# Fitting a nanobody to biotin carboxyl carrier protein

A binding site that mixes hydrocarbon with charge poses a double problem: the binder must cover the nonpolar groups while leaving the charged ones either water or a partner. One such site lies on the bacterial biotin carboxyl carrier protein of acetyl-CoA carboxylase, where strands and loops present tyrosine, methionine and prolines among lysine and several acids. Here it was the target for a nanobody (VHH), a single antibody domain with three binding loops, CDR1 to CDR3.

All structures and effects on binding were computed, judged from how a prediction model rated the interface, and none was measured.

Target sequence: MEVKAPIVGTFYRAPSPDAEPFVKEGDTVKKGQVLCIIEAMKLMNEIESEVAGVVRKVLVNNGEPVEYGQVLFIIEPA

Starting nanobody: QVQLQESGGGLVQAGGSLRLSCAASGRTSGIAKYGWFRKAPGKEREFVAAIILVTEDLYYADSVKGRFAFSRDNAKNTVYLQMNSLKPEDTAVYYCVASTSVKIPVSSEEGYDYWGQGTQVTVSS

Predicted structure:
């Protein structure tokens, strides 16, 4: 299952520069679990998993720009 | 799980300065934003200042812009509010606030899960 960017913006993997990422490849996630933040024009968007499953891929590096519809994560549904 | 402890409040004459500190302890690794709110007698609590940690963006209420400066100690779980050019209108109990979520805007008190007990700031004429 692909998790796609709902907006153009900047991708962040963690809640702060010093924190561990919200998720890493191999992690088990629950439905509604925060995967990343996309920031656009000072508005923060938390991107949540729509399914419980395992994170198979993280496709964007922290601090990189993303485009609308760009695939951010691949999650294998439980 | 997160405890916030404010300090640095007190009595100061108009035009003076104070620096508030807020030390966070407990499970602080997930904190995504810090802020300051204040409650004056007879008024609703109001937003003062905040930081979104991942972007390091700073936010200020219009009434304090140019007079107050929010900062954070990178090596510690401590945030500060430098308050300059203080006015009697700044008299309030100041609350340090924090949340693990950035979903709700920084200016909304509903966006914060953790609240300190507050520190009194009194600005005399």
């Amino acid at each position: 299952m692909e998790v796609k960017a709902p907006i153009v913006g900047t991708f962040y993997r963690a809640p702060s520069p010093d924190a561990e990422p919200f998720v890493k490849e191999g992690d088990t996630v629950k439905k509604g679990q925060v995967l990343c933040i996309i920031e656009a024009m000072k508005l923060m968007n938390e991107i949540e998993s729509e399914v419980a499953g395992v994170v198979r891929k993280v496709l964007v590096n922290n601090g990189e720009p993303v485009e609308y519809g760009q695939v951010l994560f691949i999650i294998e549904p439980a | 799980q997160v405890q916030l402890q404010e300090s640095g409040g007190g009595l100061v004459q108009a035009g003076g300065s104070l620096r508030l500190s807020c030390a966070a302890s407990g499970r602080t690794s997930g904190i995504a934003k810090y802020g300051w709110f204040r409650k004056a007698p007879g008024k609703e609590r109001e937003f003062v200042a905040a930081i979104i940690l991942v972007t390091e963006d700073l936010y200020y209420a219009d009434s304090v812009k140019g007079r107050f400066a929010f900062s954070r100690d990178n090596a510690k779980n401590t945030v500060y509010l430098q308050m300059n050019s203080l006015k009697p209108e700044d008299t309030a109990v100041y609350y340090c606030v924090a949340s693990t979520s950035v979903k709700i805007p920084v200016s909304s008190e509903e966006g914060y899960d953790y609240w300190g007990q507050g520190t009194q700031v009194t600005v005399s004429s």

Residues are numbered sequentially along each chain, not by an antibody convention. Every substitution was made in the nanobody, and each variant was built from and compared with the best design so far, called the template.

## Tyrosine in place of Leu53

Leu53, in CDR2, rested against the target's Ser16. On this prediction, tyrosine there would make binding much weaker. The model could not place the variant with confidence, so no new contacts could be read. A long, rigid phenol may have fitted poorly where leucine lay against the target's loop.

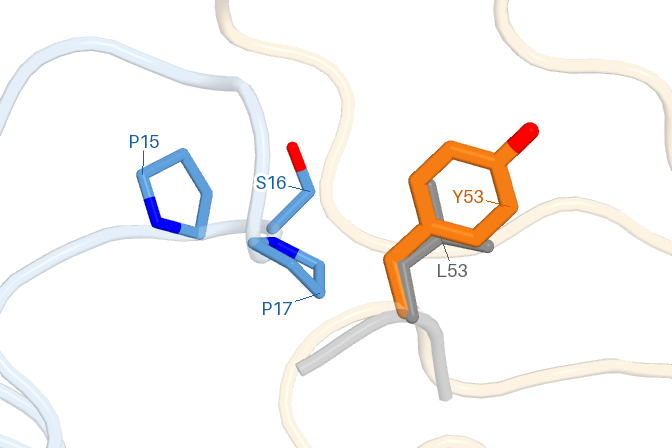
Tyrosine in place of Leu53 near target Pro15, Ser16 and Pro17, with the old side chain gray, the new one orange and target residues blue. The close-ups each come from a single predicted structure, whose polar contacts are dashed; the description keeps to bonds found in a majority of the models.

## Leucine in place of Ile31 and arginine in place of Tyr59

Ile31, in CDR1, only grazed the target's Pro15 and Ser16, while Tyr59, in CDR2, lay against its Lys42. With both substitutions present, predicted binding appeared enhanced, and this variant became the template.

Leu31 remained as peripheral as isoleucine had been, but Arg59 formed a hydrogen bond to the backbone of Lys42. Arginine's long arm can carry hydrogen-bond donors to a main-chain carbonyl, even that of a like-charged residue. This bond was a plausible source of the gain, although neither substitution was tested alone.

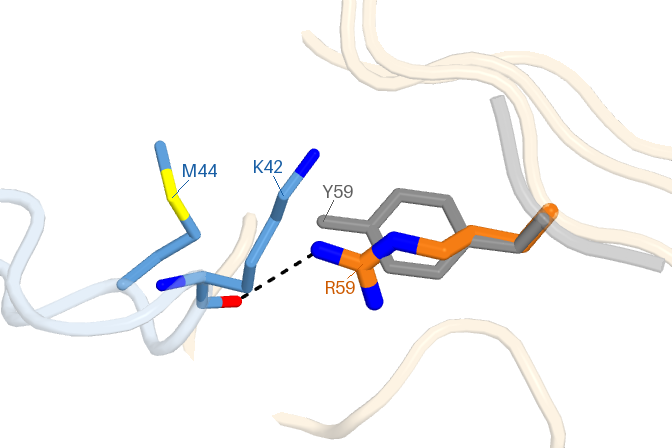
Arginine in place of Tyr59, with target Lys42 and Met44.

## Asparagine in place of Val54

Val54, in CDR2, nestled against the target's Tyr12 and Pro15 and shared a backbone-to-backbone hydrogen bond with Pro15. At first computational pass, asparagine seemed to hurt binding badly. No reliable docked structure emerged. An amide is costly to strip of water, and the two rings probably offered too little in return.

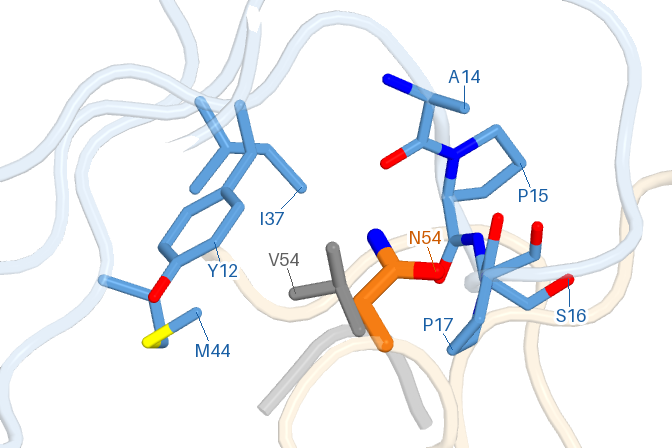
Asparagine in place of Val54, laid onto the template's pose, with target Tyr12, Ala14, Pro15, Ser16, Pro17, Ile37 and Met44.

## Tyrosine in place of Arg59 and isoleucine in place of Val106

Arg59 held its hydrogen bond to the target's Lys42 backbone, whereas Val106, in CDR3, had no lasting contact with the target. Compared with the template, this variant showed a loss of predicted affinity.

The restored Tyr59 merely brushed Lys42, and Ile106 found no steady partner. Losing the hydrogen bond was the simplest explanation, consistent with the earlier gain, but an indirect effect of Ile106 could not be excluded.

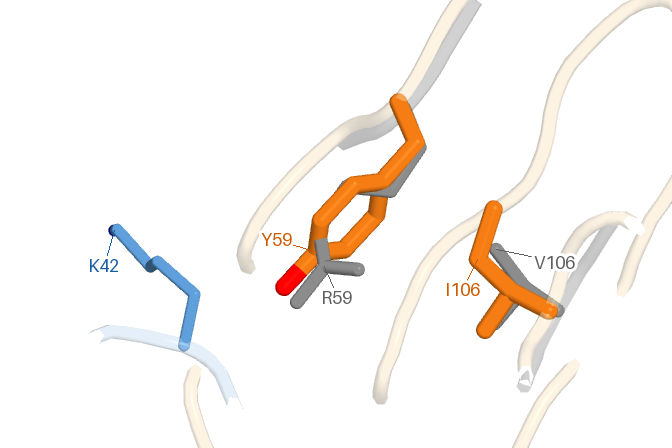
Tyrosine in place of Arg59 and isoleucine in place of Val106, with target Lys42.

## Phenylalanine in place of Leu53 and asparagine in place of Thr55

Within CDR2, Leu53 met the target's Ser16, and Thr55 sat against its Tyr12 and Met44. The pair of substitutions was predicted to leave the nanobody far less able to bind. The model settled on no dependable arrangement. Either change might have been responsible: phenylalanine again put a ring at position 53, and asparagine brought an amide to a largely nonpolar surface.

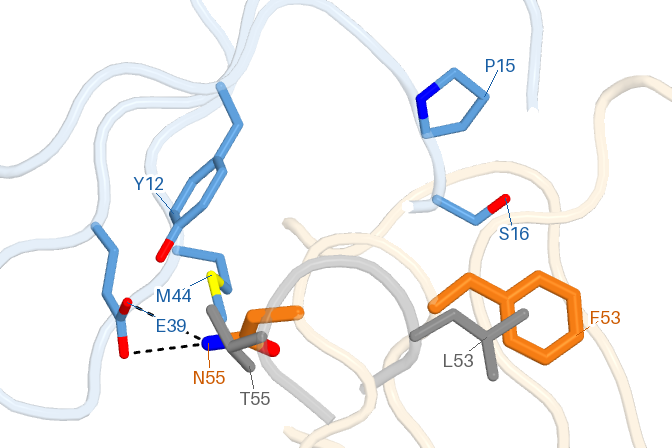
Phenylalanine in place of Leu53 and asparagine in place of Thr55, with target Tyr12, Pro15, Ser16, Glu39 and Met44.

## Threonine in place of Val54

Val54 touched the target's Tyr12 and Pro15, with a main-chain hydrogen bond to the latter. By the model's reckoning, the threonine variant was a much weaker binder than the template, and its position on the target was uncertain.

Threonine has nearly the shape of valine, with a hydroxyl replacing one methyl. Taken with the asparagine result, this suggested that polarity itself was unwelcome here.

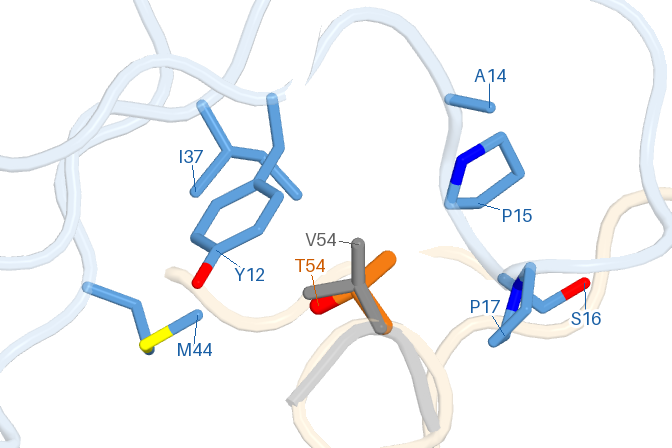
Threonine in place of Val54, laid onto the template's pose, with target Tyr12, Ala14, Pro15, Ser16, Pro17, Ile37 and Met44.

## Alanine in place of Leu31

Leu31 made only glancing contact with the target's Pro15 and Ser16. The prediction was that alanine would make binding weaker.

Ala31 kept the same faint contacts, but a salt bridge between the nanobody's framework residue Arg72 and the target's Asp18 disappeared. Leucine's bulk may have helped to position neighboring parts of the nanobody, a role that need not involve touching the target.

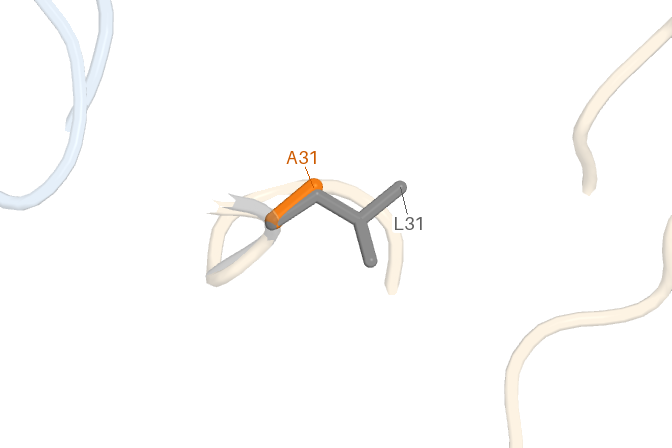
Alanine in place of Leu31, with no target residue close enough to be drawn.

## Lysine in place of Val102

Val102, in CDR3, fitted against the target's Ile37, Met44 and Glu46, and its backbone formed a hydrogen bond to Glu46. With lysine present, modelled binding appeared sharply diminished, and no trustworthy complex was obtained. Although a nearby glutamate might seem to invite a positive charge, this position also faced two hydrophobic side chains, which probably suited compact valine much better.

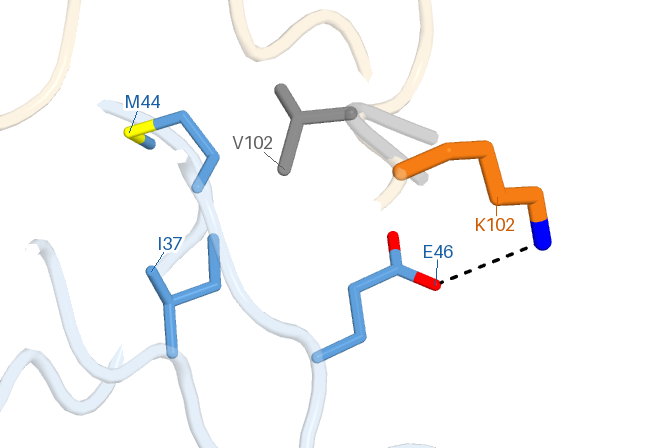
Lysine in place of Val102, with target Ile37, Met44 and Glu46.

## Valine in place of Ile52

Ile52, in CDR2, leaned on the target's Met44. On the computed evidence, shortening it to valine seemed to hurt binding.

Val52 still reached Met44, and the nanobody's Val54 even gained a contact with the target's Ser16. The contacts therefore did not explain the loss, though one carbon fewer may have loosened the fit against the methionine.

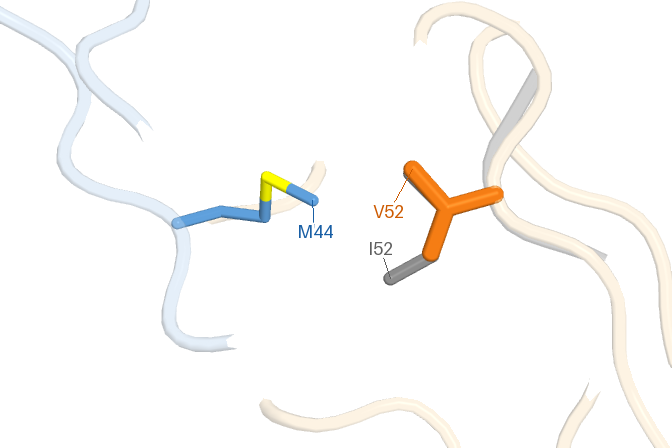
Valine in place of Ile52, with target Met44.

## Leucine in place of Asp57

Asp57, in CDR2, formed a salt bridge with the target's Lys42. Relative to the template, the nanobody carrying leucine showed a large loss of predicted affinity.

Leu57 still lay against Lys42, but hydrocarbon can only contact a lysine and cannot balance its charge. The ion pair was apparently worth much more than the packing that replaced it.

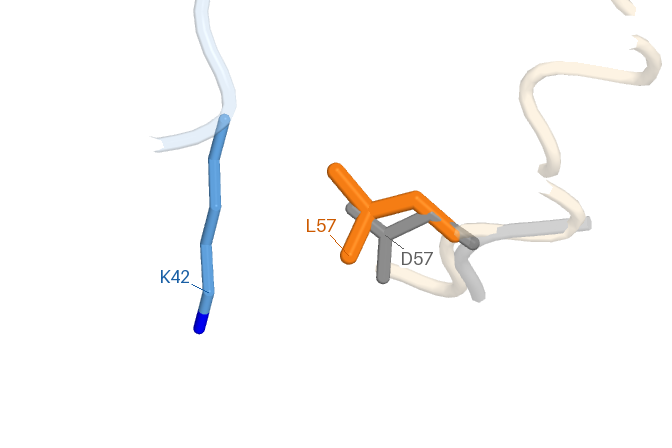
Leucine in place of Asp57, with target Lys42.

## Arginine in place of Gly30

Gly30, in CDR1, scarcely reached the target's Pro15. Arginine was expected from the model to leave the nanobody better able to bind, and the variant became the template.

Arg30 lay along Pro15 and formed a hydrogen bond to the backbone of the target's Glu20. It probably served twice over, its methylene groups covering the proline and its polar tip meeting the main chain. The gain came despite the loss of the backbone hydrogen bond between the nanobody's Val54 and Pro15.

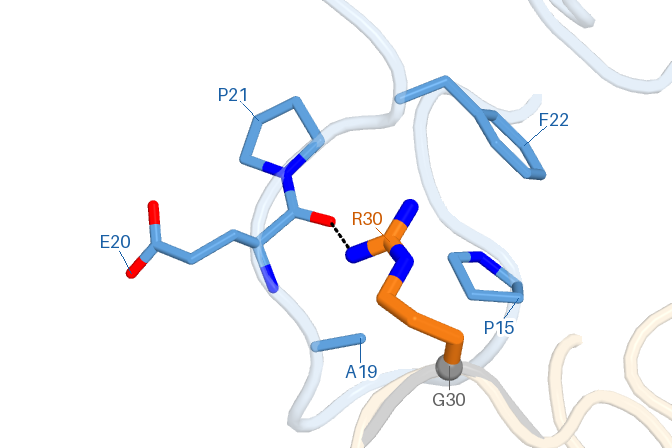
Arginine in place of Gly30, with target Pro15, Ala19, Glu20, Pro21 and Phe22.

## Serine in place of Thr55 and threonine in place of Val102

Thr55 contacted the target's Tyr12 and Met44, while Val102 contacted Ile37, Met44 and Glu46 and bonded to Glu46 through its backbone. The model rated this variant a far weaker binder than the template and could not dock it convincingly.

Each substitution removed a methyl group from a residue touching Met44, and one added a hydroxyl. Poorer nonpolar coverage was a likely cause, though the two effects could not be separated.

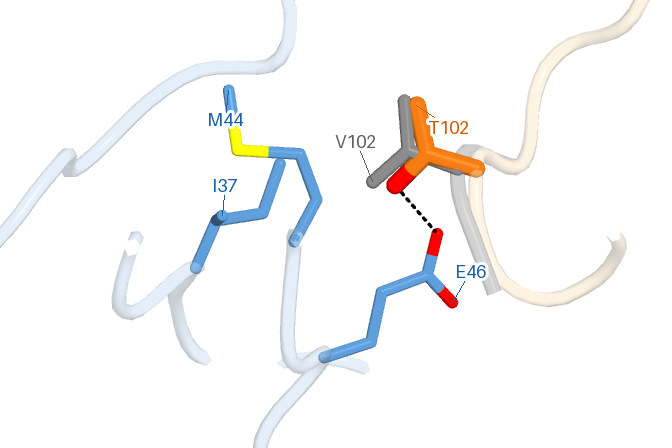
Threonine in place of Val102, with target Ile37, Met44 and Glu46.

## Leucine in place of Arg30 and tyrosine in place of Ala32

Both CDR1 residues touched the target's Pro15, and Arg30 also bonded to the backbone of Glu20. On this prediction, the two substitutions together would make binding much weaker. The binding geometry was left unresolved. Leucine could not supply arginine's side-chain hydrogen bond, and tyrosine may have crowded the space that alanine occupied; either could have contributed.

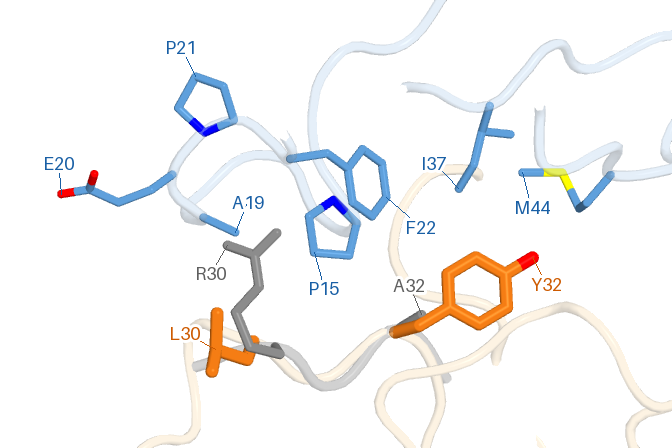
Leucine in place of Arg30 and tyrosine in place of Ala32, with target Pro15, Ala19, Glu20, Pro21, Phe22, Ile37 and Met44.

## Valine in place of Ala32

The methyl group of Ala32 sat against the target's Pro15. With valine there, predicted binding appeared greatly diminished.

Val32 kept that contact, but the nanobody's Val54 stopped packing against Pro15 and regained its backbone hydrogen bond to it. The nanobody's Lys103 also came against the target's Glu46. These shifts suggested that the branched side chain was accommodated by disturbing the fit nearby.

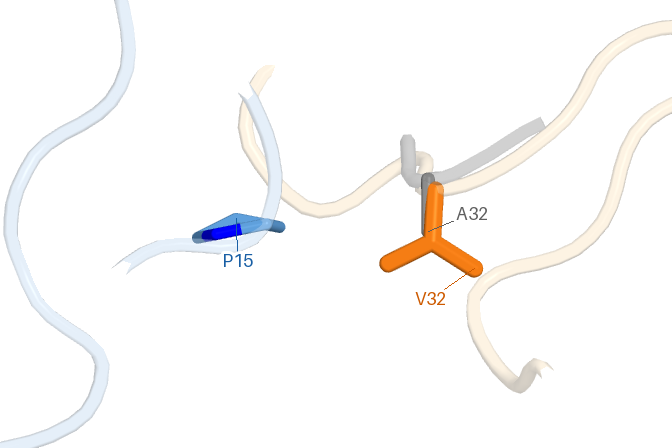
Valine in place of Ala32, with target Pro15.

## Isoleucine in place of Ala32

The template still had Ala32 against the target's Pro15. In the calculation, isoleucine seemed to hurt binding severely.

Ile32 reached both Pro15 and the target's Ile37, but the nanobody's Val102 lost its own contact with Ile37. Again Val54 recovered its backbone bond and Lys103 met Glu46. Valine and isoleucine both branch right beside the backbone, where this position may have had little room.

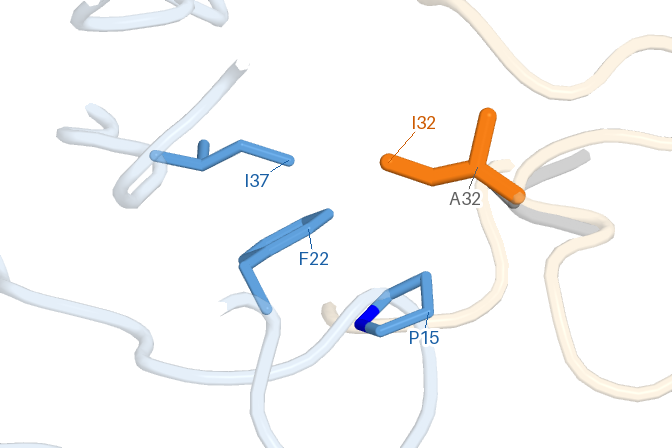
Isoleucine in place of Ala32, with target Pro15, Phe22 and Ile37.

## Isoleucine in place of Thr55

Thr55 lay against the target's Tyr12 and Met44. Compared with the template, the nanobody carrying isoleucine showed a gain in predicted affinity, and it became the new template.

Ile55 kept both contacts and extended to the target's Glu39, while the nanobody's Asp57 now packed against Lys42 as well as pairing with its charge. Isoleucine retains threonine's branching but trades the hydroxyl for an ethyl group, which probably covered the tyrosine and methionine better. That reading also fitted the predicted losses in the paired variants with asparagine or serine here.

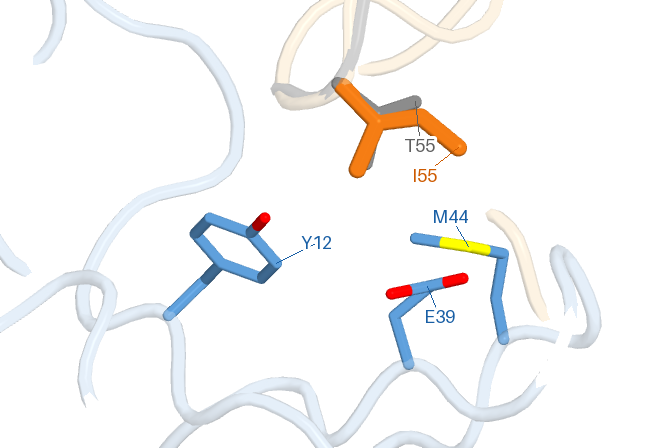
Isoleucine in place of Thr55, with target Tyr12, Glu39 and Met44.

## Isoleucine in place of Leu31 and methionine in place of Ala32

In this template, Leu31 skimmed the target's Pro15 and Ser16, and Ala32 only just met Pro15. The double substitution was predicted to leave the nanobody less able to bind.

Ile31 stayed peripheral, while Met32 reached the target's Pro15, Phe22 and Glu46. However, the nanobody's Arg30 lost both its Pro15 contact and its bond to Glu20, and Val102 lost Ile37. The new contacts apparently came at the expense of better ones. Methionine's flexible, unbranched chain may explain why the loss was milder than with valine or isoleucine at position 32, though the accompanying substitution clouded that comparison.

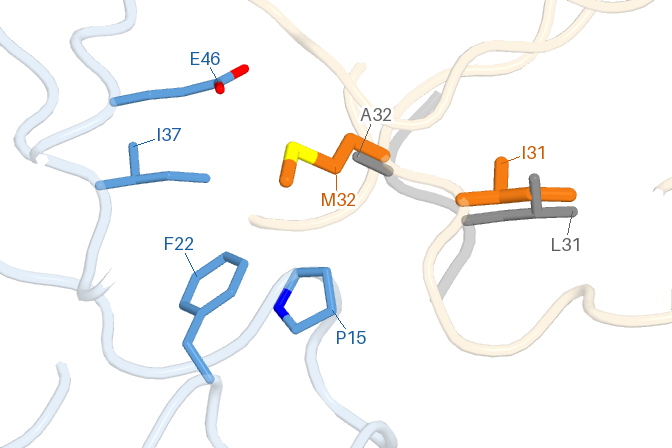
Isoleucine in place of Leu31 and methionine in place of Ala32, with target Pro15, Phe22, Ile37 and Glu46.

## Tryptophan in place of Ala32 and serine in place of Val54

Ala32 lightly touched the target's Pro15, and Val54 rested on Tyr12, Pro15 and Ser16. By the model's reckoning, this variant was a much weaker binder than the template, with no credible placement on the target. It combined extra bulk at position 32 with polarity at position 54. Each had been unfavorable on its own with other residues, so neither could be singled out.

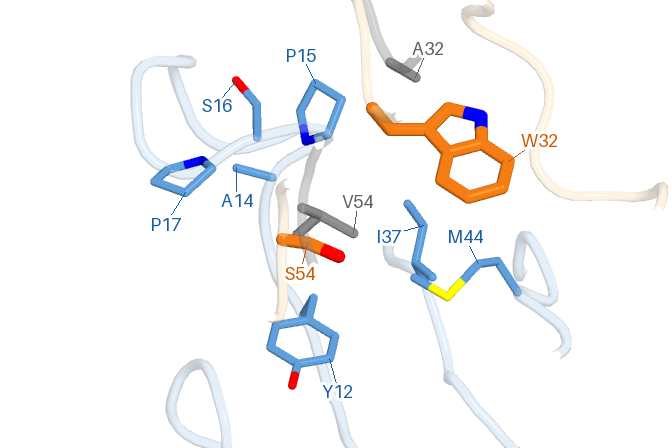
Tryptophan in place of Ala32 and serine in place of Val54, with target Tyr12, Ala14, Pro15, Ser16, Pro17, Ile37 and Met44.

## Isoleucine in place of Ser101

Ser101, in CDR3, formed a hydrogen bond with the target's Glu46. According to the prediction, isoleucine would make binding weaker.

Ile101 hardly reached Glu46. The backbone of the nanobody's Lys103 gained a hydrogen bond to that glutamate, but this apparently did not compensate. A small hydroxyl probably suited the carboxylate better than hydrocarbon did.

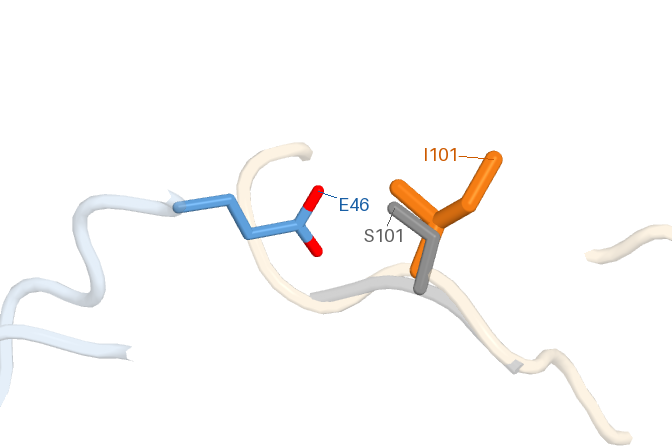
Isoleucine in place of Ser101, with target Glu46.

## The resulting design

The best design was the template established by isoleucine in place of Thr55. It also carried arginine in place of Gly30, leucine in place of Ile31 and arginine in place of Tyr59. Its interface was modelled with confidence, and its predicted binding was far better than that of the starting nanobody.

Final nanobody: QVQLQESGGGLVQAGGSLRLSCAASGRTSRLAKYGWFRKAPGKEREFVAAIILVIEDLRYADSVKGRFAFSRDNAKNTVYLQMNSLKPEDTAVYYCVASTSVKIPVSSEEGYDYWGQGTQVTVSS

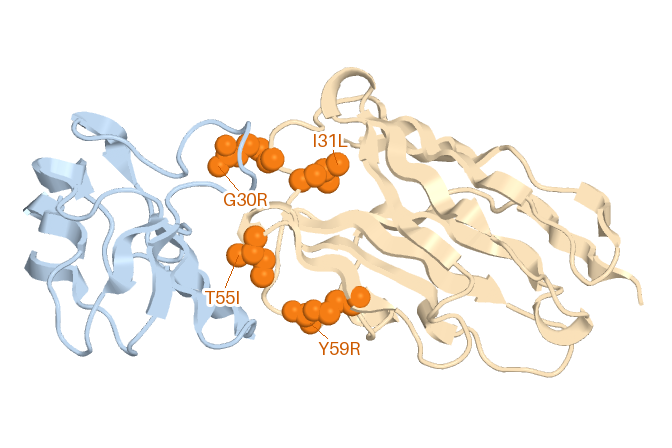
The whole final complex, with the target pale blue, the nanobody pale orange and the side chains that differ from the start as orange spheres.

## What the target asked of a binder

The predictions favored aliphatic side chains over the target's Tyr12, Pro15, Ile37 and Met44, supplied by the nanobody's Ile52, Val54, Ile55 and Val102. They also favored Leu53 beside the target's Ser16, leucine over alanine at position 31, and a small alanine at position 32.

Around this core, they favored specific polar partners. The nanobody's Asp57 paired with the target's Lys42, Ser101 bonded to Glu46, and Arg30 and Arg59 reached the backbones of Glu20 and Lys42. Further modelled contacts, never tested by direct substitution, joined the nanobody's Glu56 to Pro17, its framework Arg72 and Asn74 to Asp18, and its Lys103 to Glu48.

The changes to avoid, on these predictions, were polar or charged groups at nanobody positions 54 and 102, an aromatic ring at 53, a shorter side chain at 52, enlargement at 32, and hydrocarbon replacing the polar partners at 57 and 101. Added contacts tended to be favored only when the existing packing and side-chain bonds survived them.